A methionine on a helix of the pyocin activator protein PrtN, from Moraxellaceae, lies in the middle of the site for this 94-residue minibinder. Its flexible, oily side chain meets both aromatic and aliphatic partners on the binder.

The target sequence: MNSLNSEFTLYSMLTMRYQAPVVQLEIILKDYFPHMNKQSANKRASRQDLPFPVFKSDNSQKSPYLVDLKEFSIYLYKQSQISAKDWRSLHE

The starting binder: SEKEMRAKIEKVAKKIAKQVIKLIKEGLSIEEAFESFFEEYASGRSPSITKALADVNWSEFSLGDLHSILLLAFYLVGKEYGDKELLAFVKANQ

A model of the two together, with the target as the first chain:
Amino acid sequence: MNSLNSEFTLYSMLTMRYQAPVVQLEIILKDYFPHMNKQSANKRASRQDLPFPVFKSDNSQKSPYLVDLKEFSIYLYKQSQISAKDWRSLHE
Amino acid sequence: SEKEMRAKIEKVAKKIAKQVIKLIKEGLSIEEAFESFFEEYASGRSPSITKALADVNWSEFSLGDLHSILLLAFYLVGKEYGDKELLAFVKANQ
């Protein structure tokens, strides 16, 4: 399977943007979900109710939620595919 | 300016391509070399890769600029090794 694809492209772009393999959820939300407030996001994160997985580095309640950019790239790619399919259906 | 940004894009893409070519010369496939480059760069595991890109200011690039950097790096490596599949991927994504 060819690993150099659109999903890898998104992952690579994310790593260049953030210069890290893992980024705090707060930073991702500021860039991609600007209307979601921090309290609501943390509540959804605690229930794994965000559309991409999040985790903490330890069990401390005070630890920030973190986002694995590989996982986030998978989410972004899926969203782009859904939108492209909708666009093509309208412009066939 | 657009011309200044294009020059910066080209310079960064060449730095990435150079590092990827080094990995290919060490025995990795093109795919393995790109995967290894970005994984090692993002994690900070490779001092030589970190040093090679230390002067890059990533914050000055839009997402579109980053996409251009990546596609150009793919092109440079694909051209270096005559990889038709990679070159076709680049053309399809421009």
């Amino acid at each position: 399977m060819n690993s150099l694809n659109s999903e890898f492209t998104l992952y690579s772009m994310l790593t260049m943007r953030y210069q890290a393999p893992v980024v705090q959820l707060e930073i991702i939300l500021k860039d991609y979900f600007p209307h979601m407030n921090k309290q609501s996001a943390n509540k959804r994160a605690s229930r794994q109710d965000l559309p991409f997985p999040v985790f903490k580095s330890d069990n401390s309640q005070k630890s920030p939620y973190l986002v694995d950019l590989k996982e986030f790239s998978i989410y972004l790619y899926k969203q782009s595919q859904i939108s492209a399919k909708d666009w093509r259906s309208l412009h066939e | 300016s657009e011309k200044e940004m294009r020059a910066k894009i080209e310079k960064v893409a060449k730095k990435i391509a150079k590092q990827v070519i080094k990995l290919i010369k060490e025995g990795l496939s093109i795919e393995e070399a790109f995967e290894s480059f970005f994984e090692e760069y993002a994690s900070g595991r490779s001092p030589s890769i970190t040093k090679a890109l230390a002067d890059v200011n990533w914050s000055e690039f839009s997402l579109g600029d980053l996409h251009s950097i990546l596609l150009l790096a793919f092109y440079l490596v694909g051209k270096e090794y005559g990889d038709k599949e990679l070159l076709a991927f680049v053309k399809a994504n421009q």

That methionine is Met16, and the site extends past the target's Phe8 to its N-terminal loop. Every structure and outcome here reflects a prediction model's view of the interface, with nothing measured in a lab. Each variant is compared with the parent sequence, meaning the best design up to that point.

## Phe38

The binder's Phe38, on helix 2, rests against the target's Phe8, Ser12 and Met16. What comes of changing phenylalanine 38 to serine? Predicted affinity stays about the same, and the parent sequence stands. Ser38 keeps the Phe8 contact and hydrogen-bonds to Ser12, which may offset the lost ring.

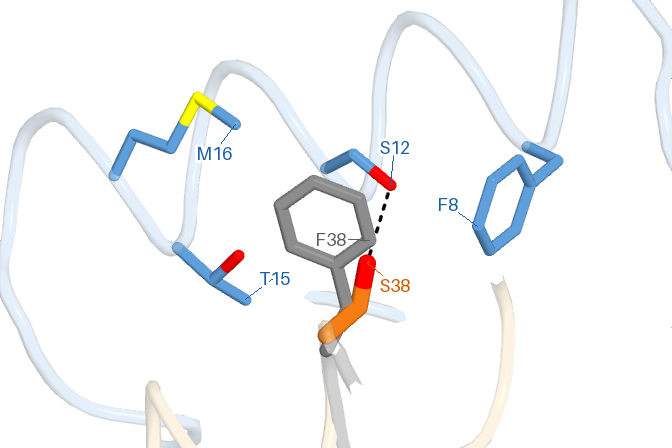
Phenylalanine 38 (gray) to serine (orange), with the target's Phe8, Ser12, Thr15 and Met16 in blue. These views use one predicted model apiece and draw its polar contacts as dashes; the description keeps to bonds found in a majority of the models.

## Asn93

On binder helix 5, Asn93 only grazes the target's Ser6. Does asparagine 93 to serine matter? The calculation is indifferent, so the edit is dropped. Ser93 has no lasting target contact, although the binder's Glu85 gains a hydrogen bond to the backbone of target Met1.

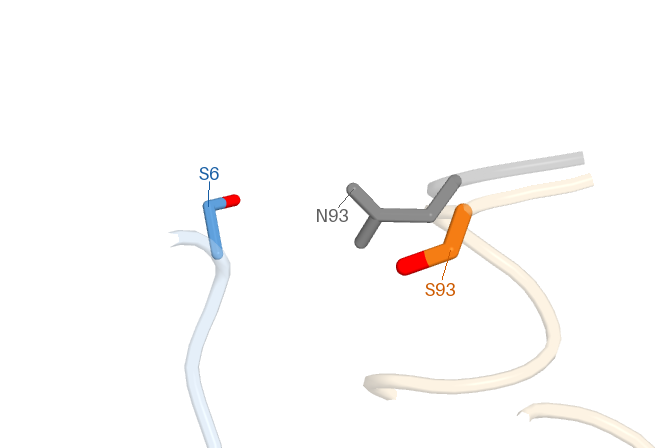
Asparagine 93 to serine, beside the target's Ser6.

## Ile69

Ile69, on binder helix 4, just reaches the target's Met16. How does isoleucine 69 to tryptophan fare? The variant underperforms in silico and is discarded. It has no reliably modelled position on the target, so its contacts are unknown; the bulky indole may simply lack room.

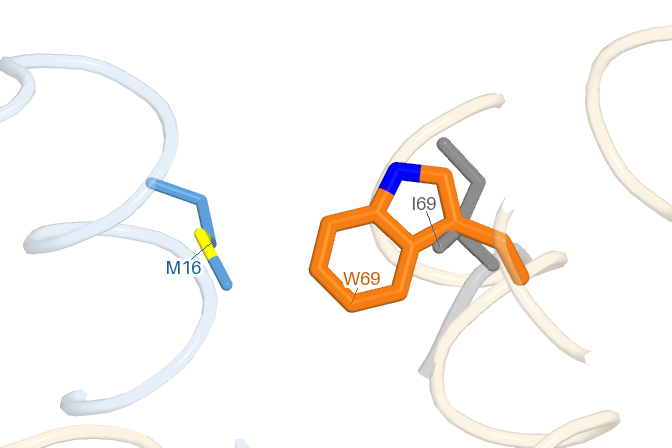
Isoleucine 69 to tryptophan, with the target's Met16.

## Ala42

The binder's Ala42, on helix 2, nestles against the target's Thr15 and Pro21. What does alanine 42 to aspartate do? The predicted effect is negative, and alanine stays. The complex cannot be modelled with confidence. A plausible cause is the cost of stripping water from a carboxylate where a methyl group used to fit.

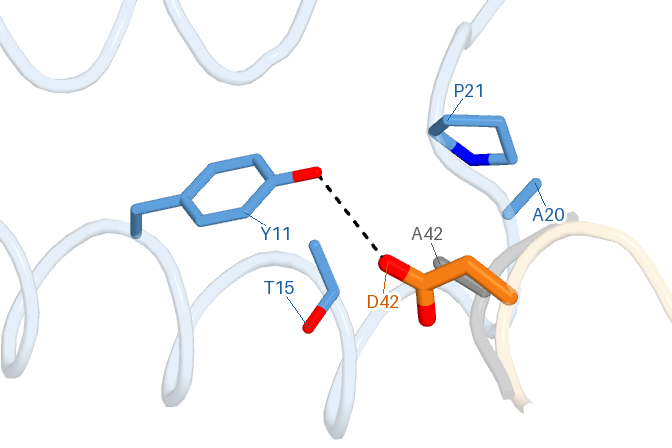
Alanine 42 to aspartate, among the target's Tyr11, Thr15, Ala20 and Pro21.

## Glu35

Glu35, on binder helix 2, hydrogen-bonds to the target's Ser3 and leans on Phe8. What follows from glutamate 35 to serine? The variant ranks level with the parent sequence and is not adopted. Ser35 loses the hydrogen bond and only skims Phe8, suggesting that glutamate's contacts bring little net benefit.

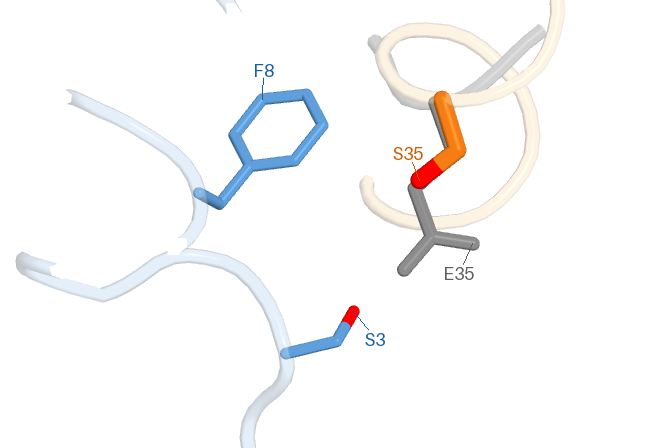
Glutamate 35 to serine, near the target's Ser3 and Phe8.

## Glu85

From helix 5, the binder's Glu85 brushes the target's Asn2. Does glutamate 85 to threonine shift anything? The predicted effect is neutral, so glutamate remains. Thr85 finds no consistent partner on the target, but there is little contact here to lose.

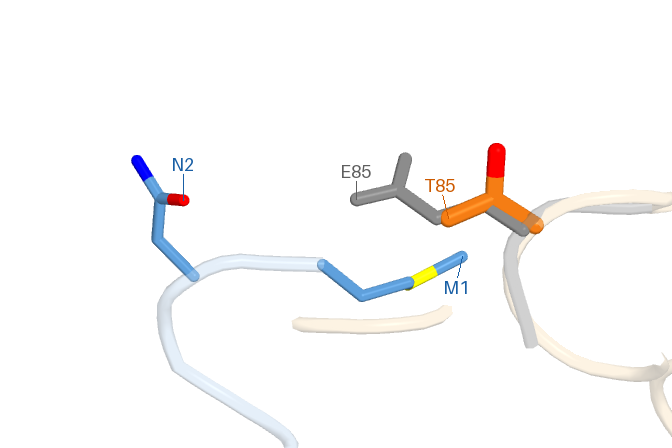
Glutamate 85 to threonine, with the target's Met1 and Asn2.

## Leu66

Leu66, on binder helix 4, lies against the target's Met16 and Arg17. What happens with leucine 66 to lysine? Predicted affinity decreases, and leucine is retained. No dependable arrangement of the two proteins emerges. Lysine probably suffers both from burying its charge against methionine and from repulsion by the positive arginine.

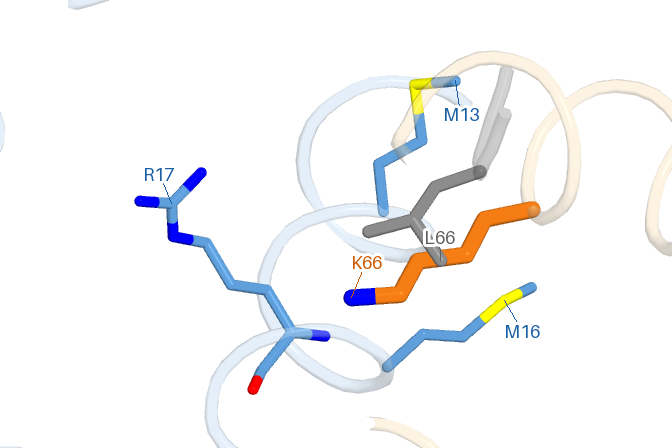
Leucine 66 to lysine, facing the target's Met13, Met16 and Arg17.

## Leu63

Also on helix 4, the binder's Leu63 contacts the target's Met13. How does leucine 63 to methionine compare? It is favored by the calculation and enters the parent sequence. Met63 keeps Met13 and also reaches the target's Arg17. The longer, unbranched chain likely extends the nonpolar contact, since arginine offers a hydrocarbon stem as well as a charged tip.

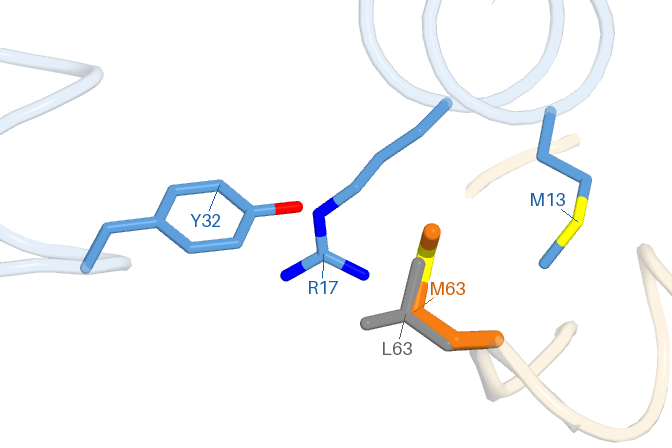
Leucine 63 to methionine, with the target's Met13, Arg17 and Tyr32.

## Glu35 revisited

The binder's Glu35 still hydrogen-bonds to the target's Ser3 and touches Phe8. What about glutamate 35 to histidine? Predicted affinity increases, and this edit is carried forward alongside Met63. His35 hydrogen-bonds to both the backbone and the side chain of Ser3, while sitting against that serine and Phe8. Elsewhere, binder Leu86 loses contact with target Met1. Histidine's ring may suit this spot by combining polar atoms with a flat packing surface, as neither glutamate nor serine does so well.

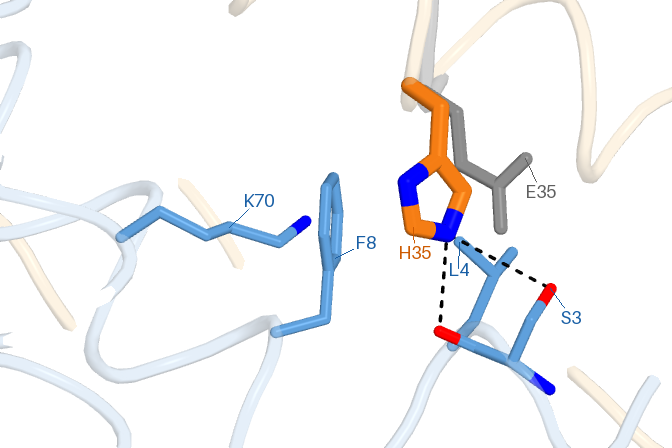
Glutamate 35 to histidine, with the target's Ser3, Leu4, Phe8 and Lys70.

## Tyr41

Tyr41, on binder helix 2, touches the target's Gln19 and hydrogen-bonds to it. What is the effect of tyrosine 41 to phenylalanine? This variant outperforms the parent sequence in silico and replaces it. The ring now settles against the target's Thr15 and Met16, while Gln19 loses its hydrogen bonds to this position and to binder Trp58. Removing the hydroxyl seems to free the ring for hydrophobic packing that is worth more than those bonds.

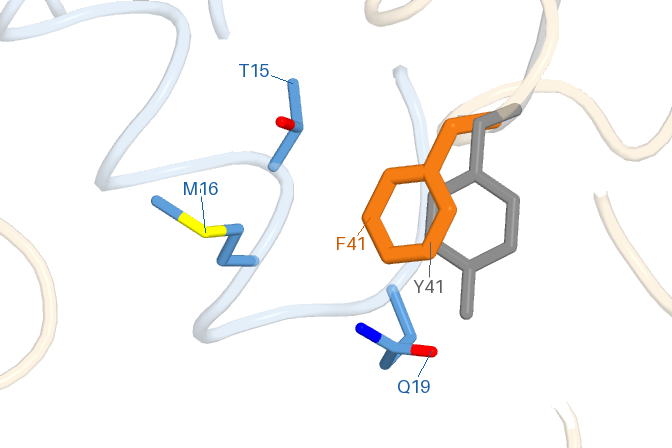
Tyrosine 41 to phenylalanine, beside the target's Thr15, Met16 and Gln19.

## Tyr75

Tyr75, on binder helix 4, makes no persistent contact with the target. Does tyrosine 75 to glutamate register? Predicted affinity is essentially unchanged, and tyrosine stays. Glu75 does not engage the target either, which probably explains why a new charge is tolerated.

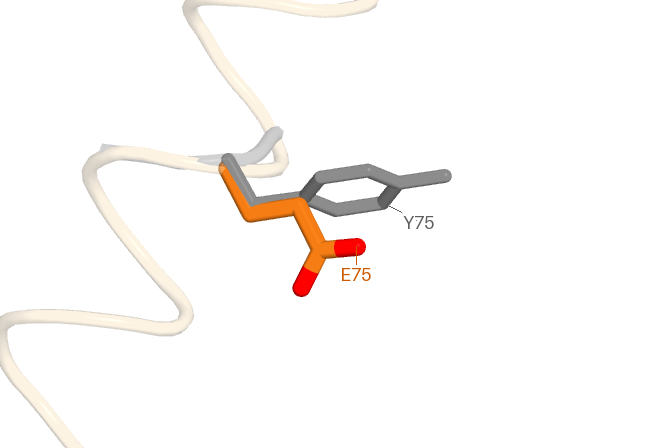
Tyrosine 75 to glutamate, with no target residue close enough to draw.

## Ile16

The binder's Ile16, on helix 1, lightly touches the target's Met16. What does isoleucine 16 to leucine change? The calculation has no preference, so the parent sequence is kept. Leucine makes the same glancing contact, apparently too slight for the placement of a branch to matter.

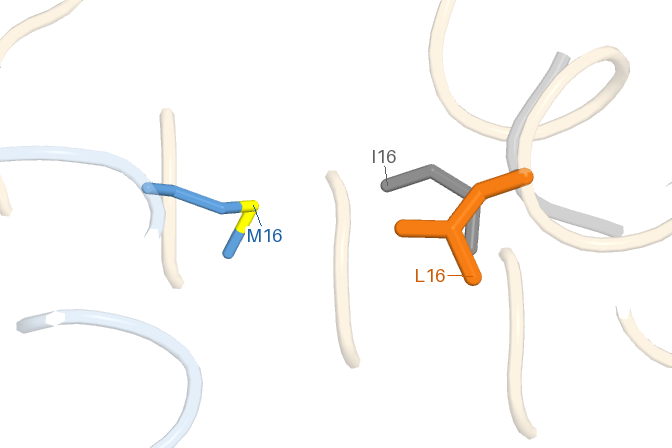
Isoleucine 16 to leucine on the binder, near the target's Met16.

## Phe89

On helix 5, the binder's Phe89 sits against the target's Asn5. How does phenylalanine 89 to methionine turn out? The two perform alike in silico, and phenylalanine remains. Met89 trades Asn5 for a faint contact with target Leu4, so the ring's packing looks dispensable.

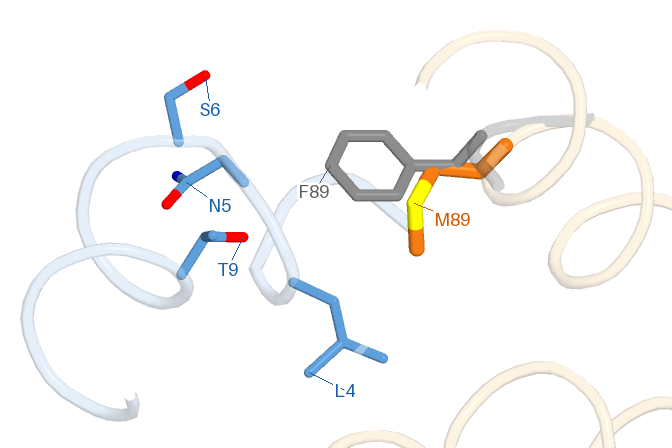
Phenylalanine 89 to methionine, with the target's Leu4, Asn5, Ser6 and Thr9.

## A small side chain at 85

In the current parent sequence, the binder's Glu85 grazes the target's Met1. Does glutamate 85 to alanine make a difference? The predicted effect is negligible, and the edit is set aside. Ala85 has no stable target contact, suggesting that the charge and the brush with Met1 count for little.

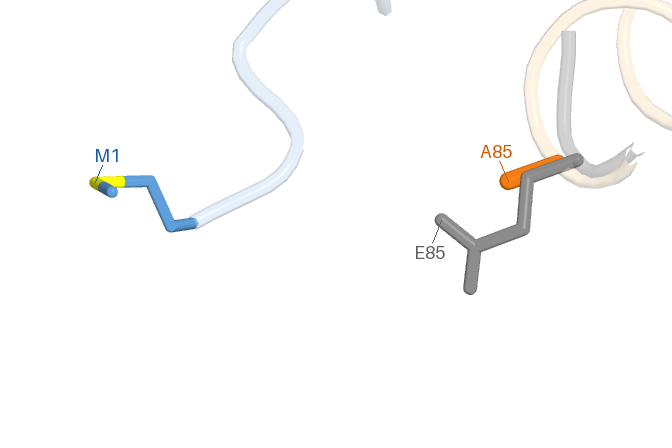
Glutamate 85 to alanine, near the target's Met1.

## A flexible side chain at 85

Starting from that same marginal contact with target Met1, what does the binder edit glutamate 85 to methionine do? Predicted affinity holds steady, so glutamate stays. Met85 lies against the target's Asn2, but a polar loop residue probably offers little hydrophobic reward.

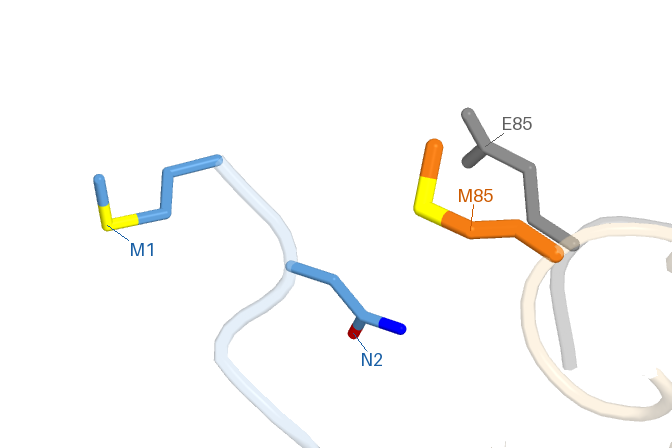
Glutamate 85 to methionine, with the target's Met1 and Asn2.

## A branched side chain at 85

And glutamate 85 to isoleucine, where the binder again only skims target Met1? It is neither favored nor disfavored by the calculation, and is not kept. Ile85 also meets the target's Asn2. With threonine, alanine, methionine and isoleucine all neutral, this position appears peripheral.

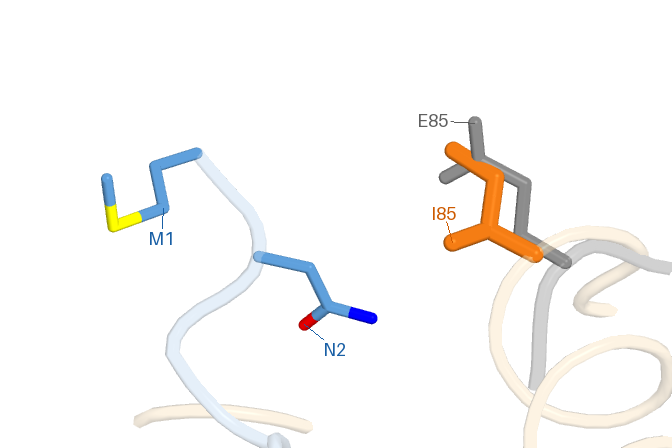
Glutamate 85 to isoleucine, beside the target's Met1 and Asn2.

## Glu31

Glu31, on binder helix 2, rests on the target's Leu4. What results from glutamate 31 to asparagine? The variant ties in silico, leaving the parent sequence in place. Asn31 touches Leu4 too, so this contact seems not to need a charge.

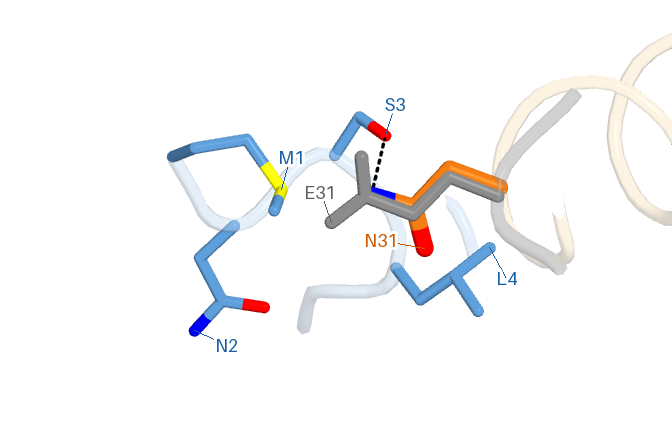
Glutamate 31 to asparagine, with the target's Met1, Asn2, Ser3 and Leu4.

## What the target wants

The best design overall: SEKEMRAKIEKVAKKIAKQVIKLIKEGLSIEEAFHSFFEEFASGRSPSITKALADVNWSEFSMGDLHSILLLAFYLVGKEYGDKELLAFVKANQ

It carries leucine 63 to methionine, glutamate 35 to histidine and tyrosine 41 to phenylalanine. It outperforms the starting binder in silico by a wide margin, and its interface is predicted with confidence.

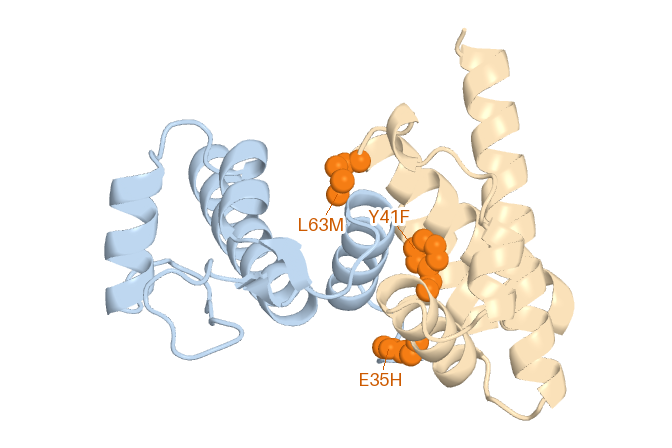
The final complex, with the target pale blue, the binder pale orange, and the binder's altered His35, Phe41 and Met63 side chains as orange spheres.

The predictions favor a largely nonpolar cover for the target's helix. The binder's Phe38, Phe41, Trp58 and Leu66 surround target Met16, while binder Met63 spans target Met13 and Arg17. Binder His67 and Leu70 continue along the helix, and Phe34 and Phe74 meet the target's Phe8. In the final model, binder Glu39 also forms a salt bridge with target Lys70, though no variant tests it.

On the binder, the calculation prefers a ring without a hydroxyl at 41, a long, flexible hydrophobic chain at 63, and a ring that can hydrogen-bond to target Ser3 at 35. Positions 16, 31, 75, 85, 89 and 93 are indifferent to the edits tried, and even 38 accepts serine. The predictions favor keeping 42 small and 66 hydrophobic, and avoiding aspartate at 42, lysine at 66 and the bulk of tryptophan at 69.